# Designing a minibinder for an ABM domain

A site built from exposed β-strands and neighbouring helices poses a double chemical problem: a binder must satisfy backbone hydrogen-bonding groups while fitting a mixture of greasy and charged side chains. Here the site belongs to an ABM domain-containing protein from Actinomycetes, and the binder has 78 residues.

Target sequence: MRATWLKVVPDQLSRSLEFYRSSVLPELEQLDGFCSASLMVDHPACRRAVACSTFDSMDAMARNRDRATELRSRRVRELGAEVIDVAEFELAIAHLRVPELV

Starting binder: SWRYLELDLPYPDEDGAPVEVRVLEKADDVAAVSAERYRDFIEVVLEFPDGSLRPIFLPLLDEGGSARVLISYPARSQ

Co-folded model of the target and the binder:
Amino acid sequence: MRATWLKVVPDQLSRSLEFYRSSVLPELEQLDGFCSASLMVDHPACRRAVACSTFDSMDAMARNRDRATELRSRRVRELGAEVIDVAEFELAIAHLRVPELV
Amino acid sequence: SWRYLELDLPYPDEDGAPVEVRVLEKADDVAAVSAERYRDFIEVVLEFPDGSLRPIFLPLLDEGGSARVLISYPARSQ
């Protein structure tokens, strides 16, 4: 999963979600290994957001990083938003597994 | 094709706590939606009519409050 924390300009929430749906998501679909996306906006202030994309593997996420960065840079520039941070997560919970010899 | 889910949700204070989601919009192929806090994430689980489950992880924004969430996922084909 790649997460981007954003400072956004306060705006009508419904319009921001519609723009995300119509303009942002079609480009995310083109990323290698893309599985799903989410946008979360603090409510009701609408000052902060986090956008997430999930991918089939960590390798797919690494391969698409440069393209994803390019798309994000253009979109935040168009919206007047500011990137606070970007992080990549492996969602598999690493459990210590003792080999089952029983 | 893409399907959409739109939610209002509060942030819970503790791990493993149920999150009371308010579903504002869901596609016809989602039978139920639930959520639970998991460390620095909220796990939203989509249940489909065949009983299969799809987890979606949402990172937290800031301390406290609530959020409006749009989740997009590919339609189940075949």

All structures and outcomes come from computation, not from experiment. Each round mutates the baseline, the best design so far. Residues belong to the binder unless labelled as the target's.

## Round 1

Problem: Y38 grazes target I93, L46 has no lasting target contact, and S66 hydrogen-bonds to the backbone of target H43. What does Y38I/L46I/S66T do?

Solution: It is predicted to be harmless, and the baseline stands. Neither isoleucine engages the target. T66 loses the side-chain bond but keeps the backbone pairing with target H43, which may matter more.

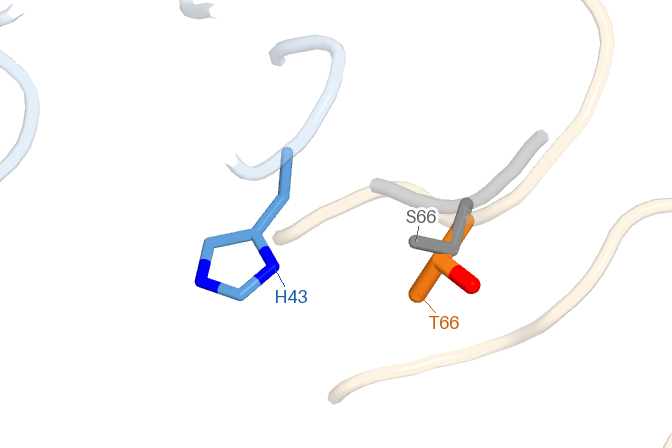
S66T beside target H43, with the old side chain in gray, the new one in orange and target residues in blue. In every panel, a dashed line is a polar contact in that particular model; the text counts only contacts that most of the models share.

## Round 2

Problem: I56 brushes target S36, L58 rests on target M40, and L70 lies against target Y20 and R21 while pairing with the target L39 backbone. How does I56E/L58F/L70M fare?

Solution: It is expected to hurt and is dropped. E56 hydrogen-bonds to target S36, F58 adds target S38, and M70 keeps leucine's contacts. However, L60 loses its backbone bond to target W5, and R68 leaves target L13. The new side chains may unsettle their neighbours.

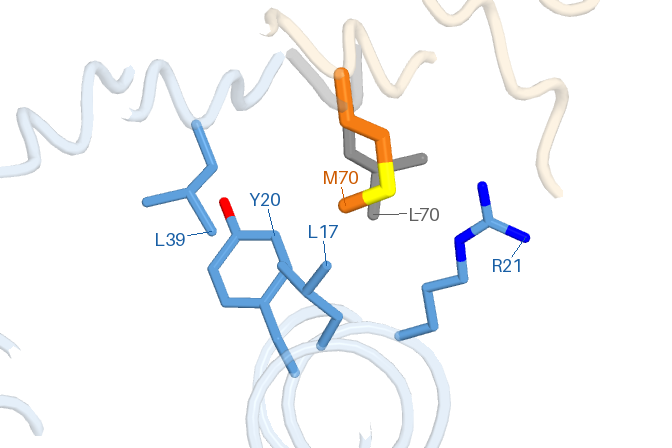
L70M among target L17, Y20, R21 and L39.

## Round 3

Problem: D8 has no regular target partner, and S66 bonds to the target H43 backbone. What follows from D8E/S66T?

Solution: The pair is predicted to be helpful and becomes the baseline. E8, one methylene longer, hydrogen-bonds to target H43, while T66 keeps the backbone pairing. That extra reach is the likely benefit, though D8E is not tested alone.

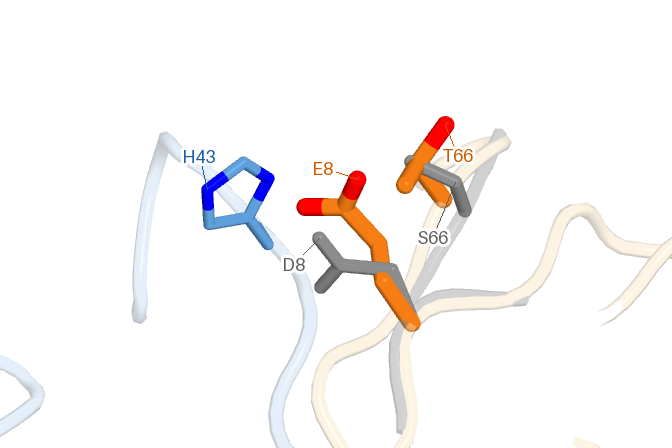
D8E and S66T around target H43.

## Round 4

Problem: A67 touches target M40, L70 meets target Y20 and R21, and I71 skims target A37 and S38. What is expected of A67L/L70H/I71V?

Solution: The set is expected to hurt badly and is discarded. No reliable complex emerges, so new contacts cannot be read. Leucine may crowd target M40, or polar histidine may suit the helix face poorly.

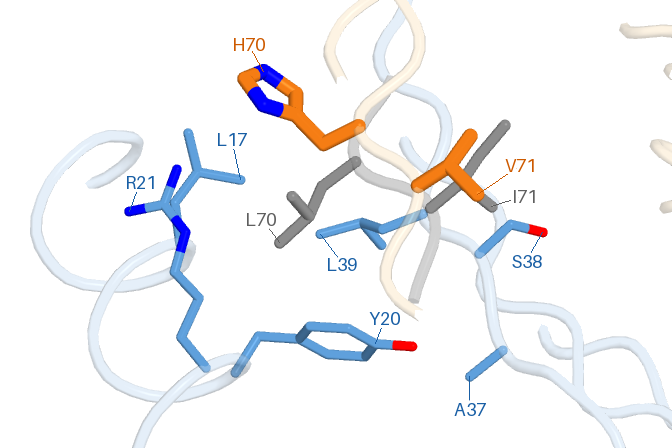
L70H and I71V near target Y20, R21, A37, S38 and L39.

## Round 5

Problem: P59 nestles against target W5, V50 and C52, while R39 and G64 have no persistent partners. How does R39S/P59Q/G64N compare?

Solution: It is predicted to be very harmful, so the baseline stays. The binder's placement becomes uncertain. A polar amide in proline's hydrophobic niche is a plausible cause, although replacing glycine could also strain its loop.

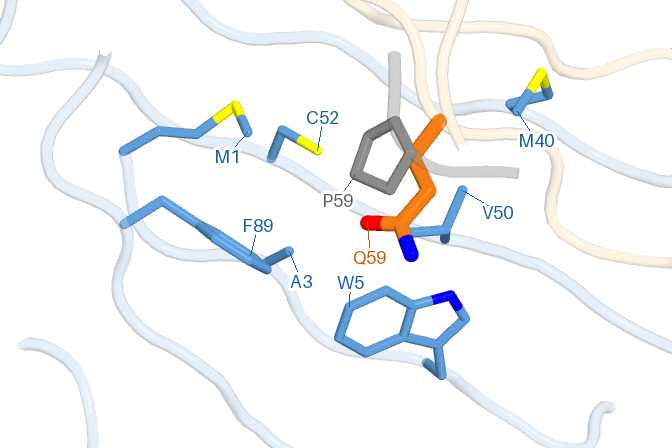
P59Q laid onto the baseline pose, near target W5, V50 and C52.

## Round 6

Problem: P55 lightly touches target L96, as P74 does target C35. What does P55M/P74Y bring?

Solution: The pair is expected to hurt and is not kept. M55 now packs against target L96, and Y74 still only grazes target C35. The contacts do not explain the decline; the prolines' rigidity may help shape the binder.

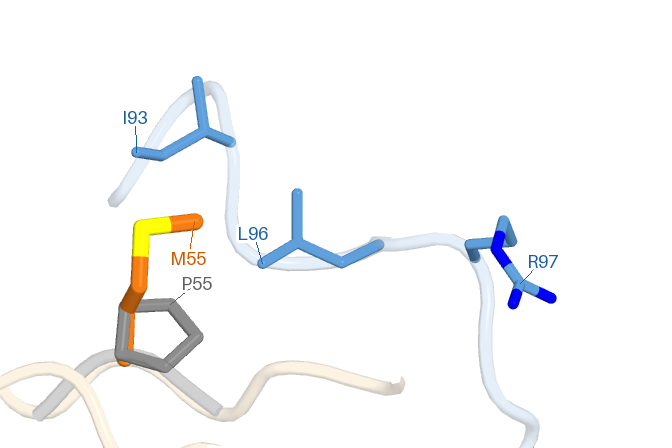
P55M near target I93, L96 and R97.

## Round 7

Problem: F41 covers target M1 and F89, P59 sits by target W5, and L70 contacts target Y20 and R21. What happens with F41M/P59Y/L70E?

Solution: A strongly harmful effect is predicted, and the set is rejected. No dependable binding arrangement remains. Losing an aromatic ring, crowding the proline niche or putting charge against the helix could each contribute.

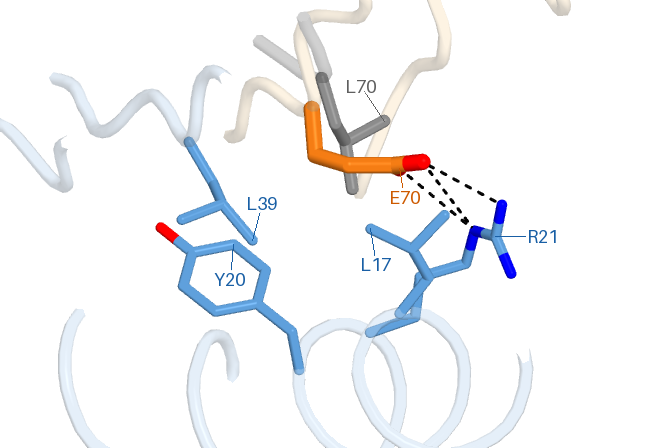
L70E among target L17, Y20, R21 and L39.

## Round 8

Problem: P49 has no stable target contact, D62 now only brushes target R48, and S72 touches target L25 while pairing with the target A37 backbone. What comes of P49K/D62E/S72Y?

Solution: These mutations are expected to help and join the baseline. Y72 keeps serine's contacts, spreads over target E29, F34 and A37, and hydrogen-bonds to target E29. Elsewhere, E6 gains a salt bridge to target R21, while L60 loses its bond to target W5. Since K49 and E62 hold no target contacts, tyrosine's ring and hydroxyl probably supply the gain.

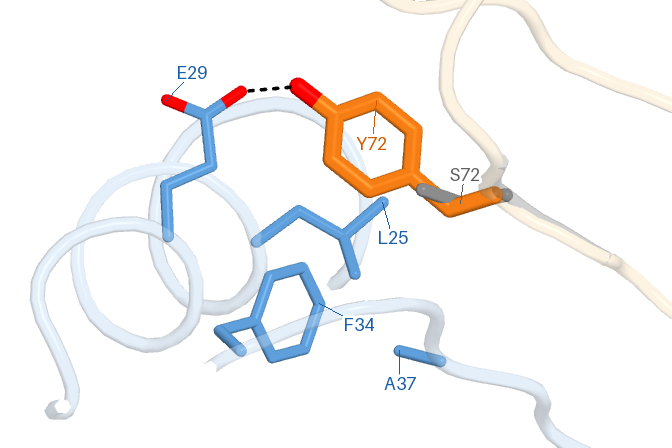
S72Y with target L25, E29, F34 and A37.

## Round 9

Problem: W2 lies on target E29, F34 and C35 and hydrogen-bonds to target E29. P18 has no steady partner, and T66 bonds to the target H43 backbone. How does W2Y/P18I/T66N perform?

Solution: It is predicted to be helpful and is carried forward. Y2 keeps the packing but bonds to the target C35 backbone instead, and L60 regains target W5. I18 stays unengaged, and N66 keeps only the backbone pairing. Tyrosine may fit better now that Y72 also serves target E29.

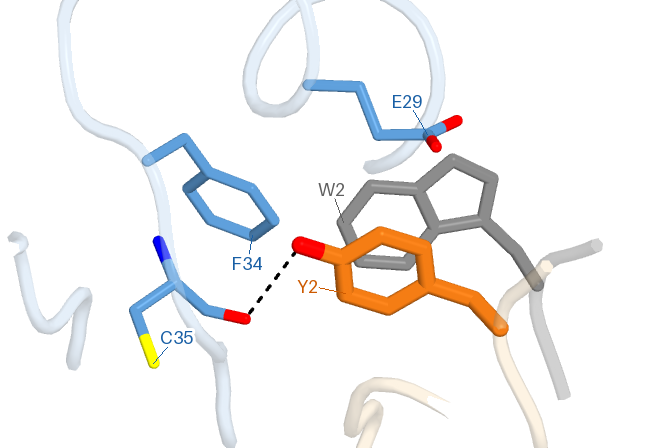
W2Y beside target E29, F34 and C35.

## Round 10

Problem: Y38 has no consistent target contact, while P59 touches target M1, W5, V50 and C52. What is the effect of Y38H/P59S?

Solution: The pair is expected to hurt greatly and is abandoned. H38 remains unengaged, and S59 retains only target V50. Y2 also loses packing on target C35, F41 leaves target M1, and the E36 salt bridge to target R97 breaks. Small, polar serine probably leaves the niche underfilled, loosening the wider interface.

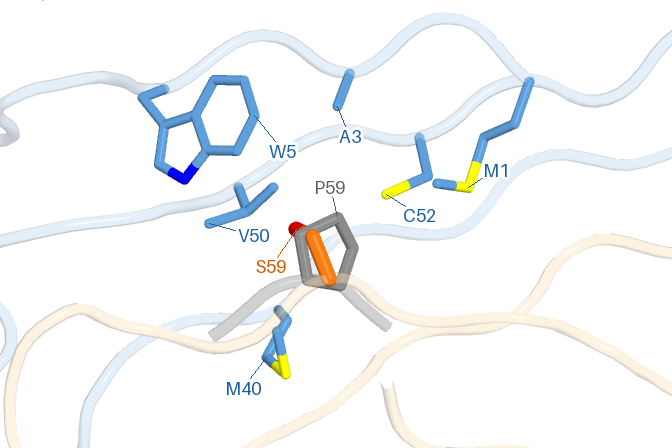
P59S among target M1, A3, W5, M40, V50 and C52.

## Round 11

Problem: P10 has no lasting target partner, and N66 pairs with the target H43 backbone. What does P10N/N66T change?

Solution: The prediction is harmless, leaving the baseline in place. N10 finds no partner, and T66 preserves the pairing. Y38 and E43 pick up contacts with target H95, apparently without net benefit.

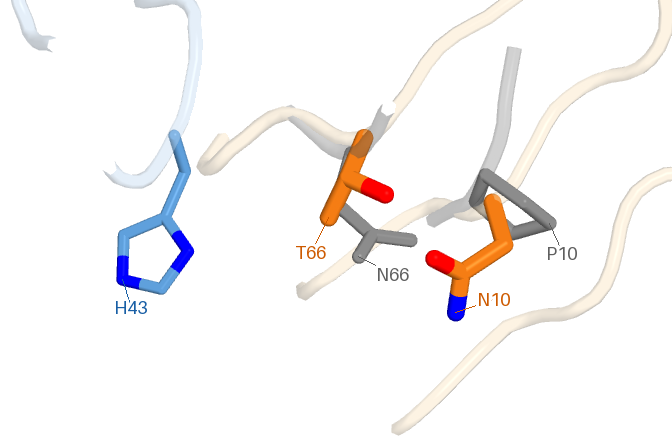
P10N and N66T, shown with target H43.

## Round 12

Problem: Y4 leans on target R21 and L25, and V69 on target M40. L61 nests among target M40, V41, D42, R48, A49 and V50. How does Y4L/L61E/V69W fare?

Solution: It is predicted to be severely harmful and is set aside. The model finds no trustworthy docking. Glutamate would bury charge near target D42, which target R48 may not offset, and bulky tryptophan could crowd target M40.

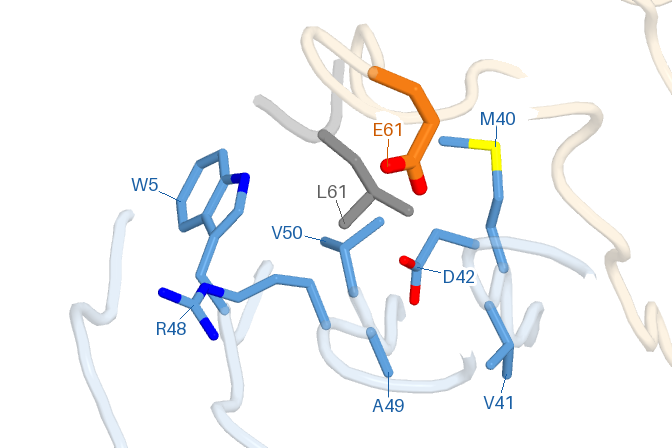
L61E laid onto the baseline pose, near target M40, D42, R48 and V50.

## Round 13

Problem: R22 has no regular target contact, E36 forms a salt bridge with target R97, and N66 pairs with target H43. What results from R22F/E36R/N66T?

Solution: The set is predicted to be harmless but is not adopted. Neither F22 nor R36 engages the target, and T66 adds a side-chain bond to the target H43 backbone. The lost salt bridge seems dispensable, unless that bond compensates.

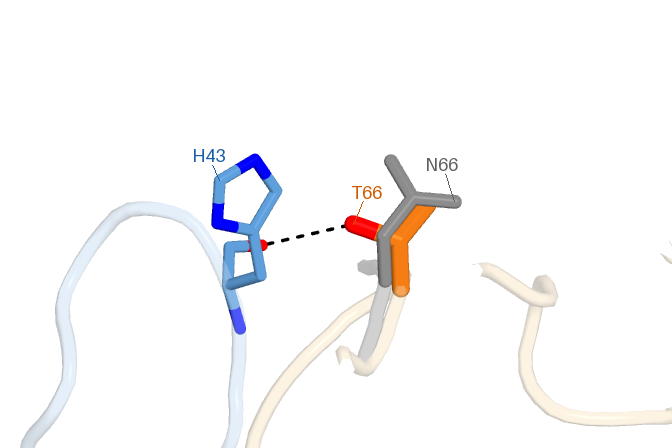
N66T next to target H43.

## Round 14

Problem: Y4 meets target R21 and L25, L70 meets target Y20 and R21, and Y72 covers target L25, E29, F34 and A37. What does Y4T/L70M/Y72W do?

Solution: It is expected to hurt, and the baseline holds. T4 only grazes target R21, M70 loses it, and the E6 and E25 salt bridges to it vanish. W72 gives up target F34 and the hydrogen bond to target E29. Although R68 gains packing on target H43, poorer coverage of the helices probably outweighs it.

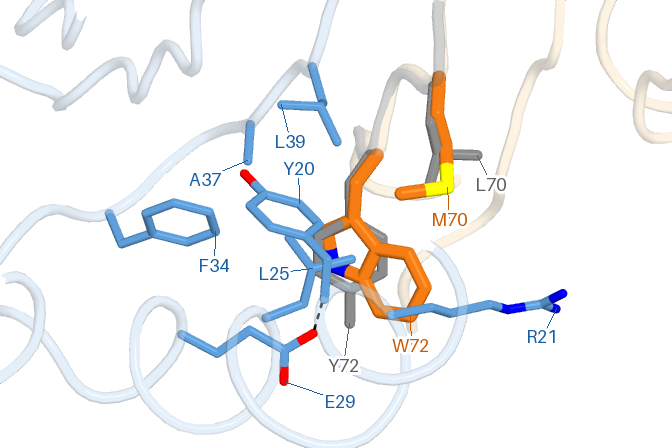
L70M and Y72W near target Y20, R21, L25, E29 and F34.

## Round 15

Problem: N66 pairs with target H43, and S77 has no persistent target contact. How does N66T/S77P compare?

Solution: The pair is predicted to be harmless, and the baseline is unchanged. T66 again adds a bond to the target H43 backbone, while P77 stays unengaged. The side chain at position 66 appears to matter little.

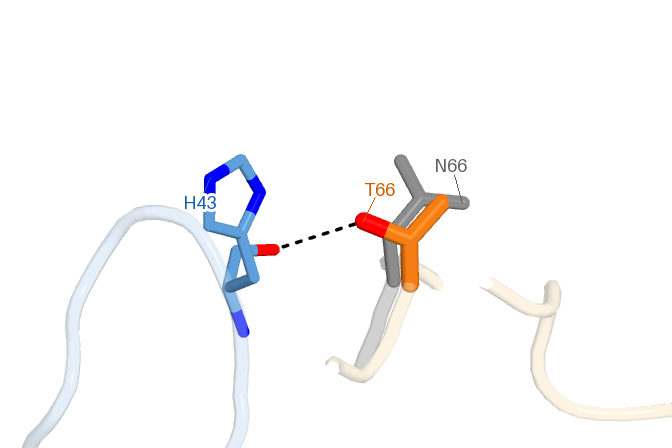
N66T alongside target H43.

## Round 16

Problem: Neither P10 nor R54 holds a steady contact with the target. What follows from P10N/R54Q?

Solution: A harmless result is predicted, so neither mutation is retained. The new residues also lack partners, which probably explains the tolerance. R68 gains packing on target H43 without evident benefit.

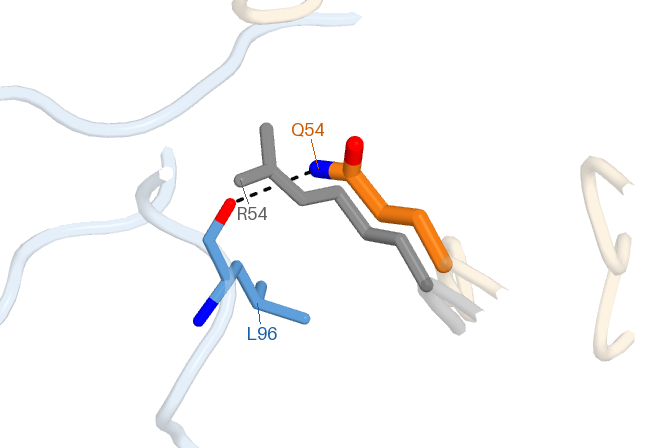
R54Q near target L96.

## Round 17

Problem: E6 forms a salt bridge with target R21, L61 fills the hollow by target M40 and V50, and V69 touches target M40. What is expected of E6R/L61V/V69M?

Solution: The set is expected to hurt severely and is dropped. No convincing complex forms in the prediction. Arginine may repel target R21, and shorter valine may leave the hollow partly empty.

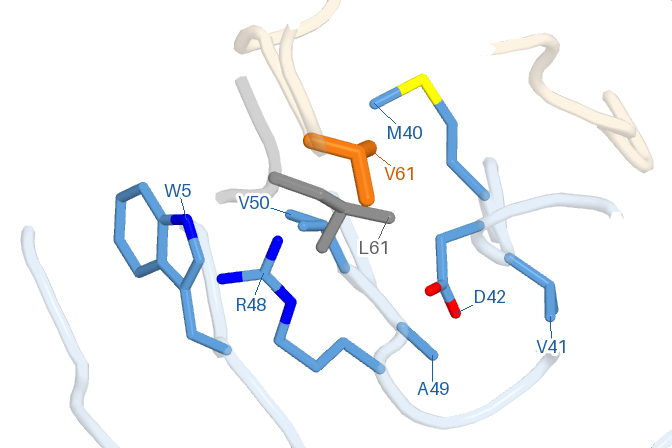
L61V among target M40, V41, D42, R48, A49 and V50.

## The resulting design

The best design comes from round 9 and carries W2Y/D8E/P18I/P49K/D62E/S66N/S72Y. It is predicted to be far better than the start, with a confidently modelled interface.

Final binder: SYRYLELELPYPDEDGAIVEVRVLEKADDVAAVSAERYRDFIEVVLEFKDGSLRPIFLPLLEEGGNARVLIYYPARSQ

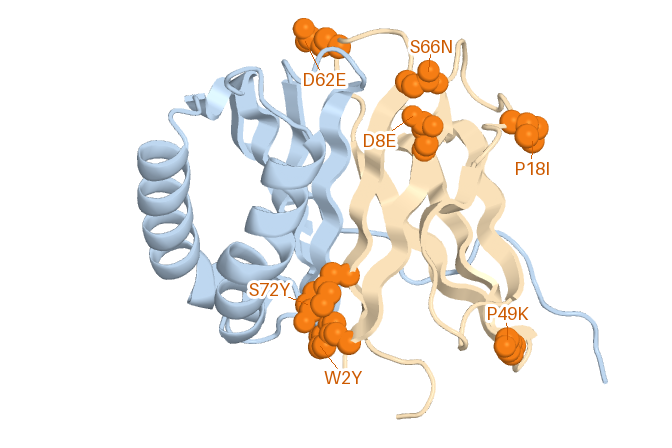
The whole final complex, with the target pale blue, the binder pale orange and side chains that differ from the start as orange spheres.

## What this target wants

The predictions favor a binder strand whose positions 66, 68, 70 and 72 pair with the backbone of target H43, V41, L39 and A37. Serine, threonine and asparagine all serve at 66.

On the target's sheet, they favor hydrophobic side chains of fitting size: compact P59 by target W5, L61 in its hollow, aromatic F41 on target M1 and F89, and L58, A67 and V69 around target M40. Toward the helices, they favor L70 and tyrosines at 2, 4 and 72. Glutamates complete the polar edge, with E8 reaching target H43, and E6 and E25 meeting target R21.

Every variant that replaces P59, L61 or L70 is predicted to be harmful, though always alongside other mutations. The predictions therefore argue against polar or differently sized residues there, and more tentatively against extra bulk near target M40 or positive charge facing target R21.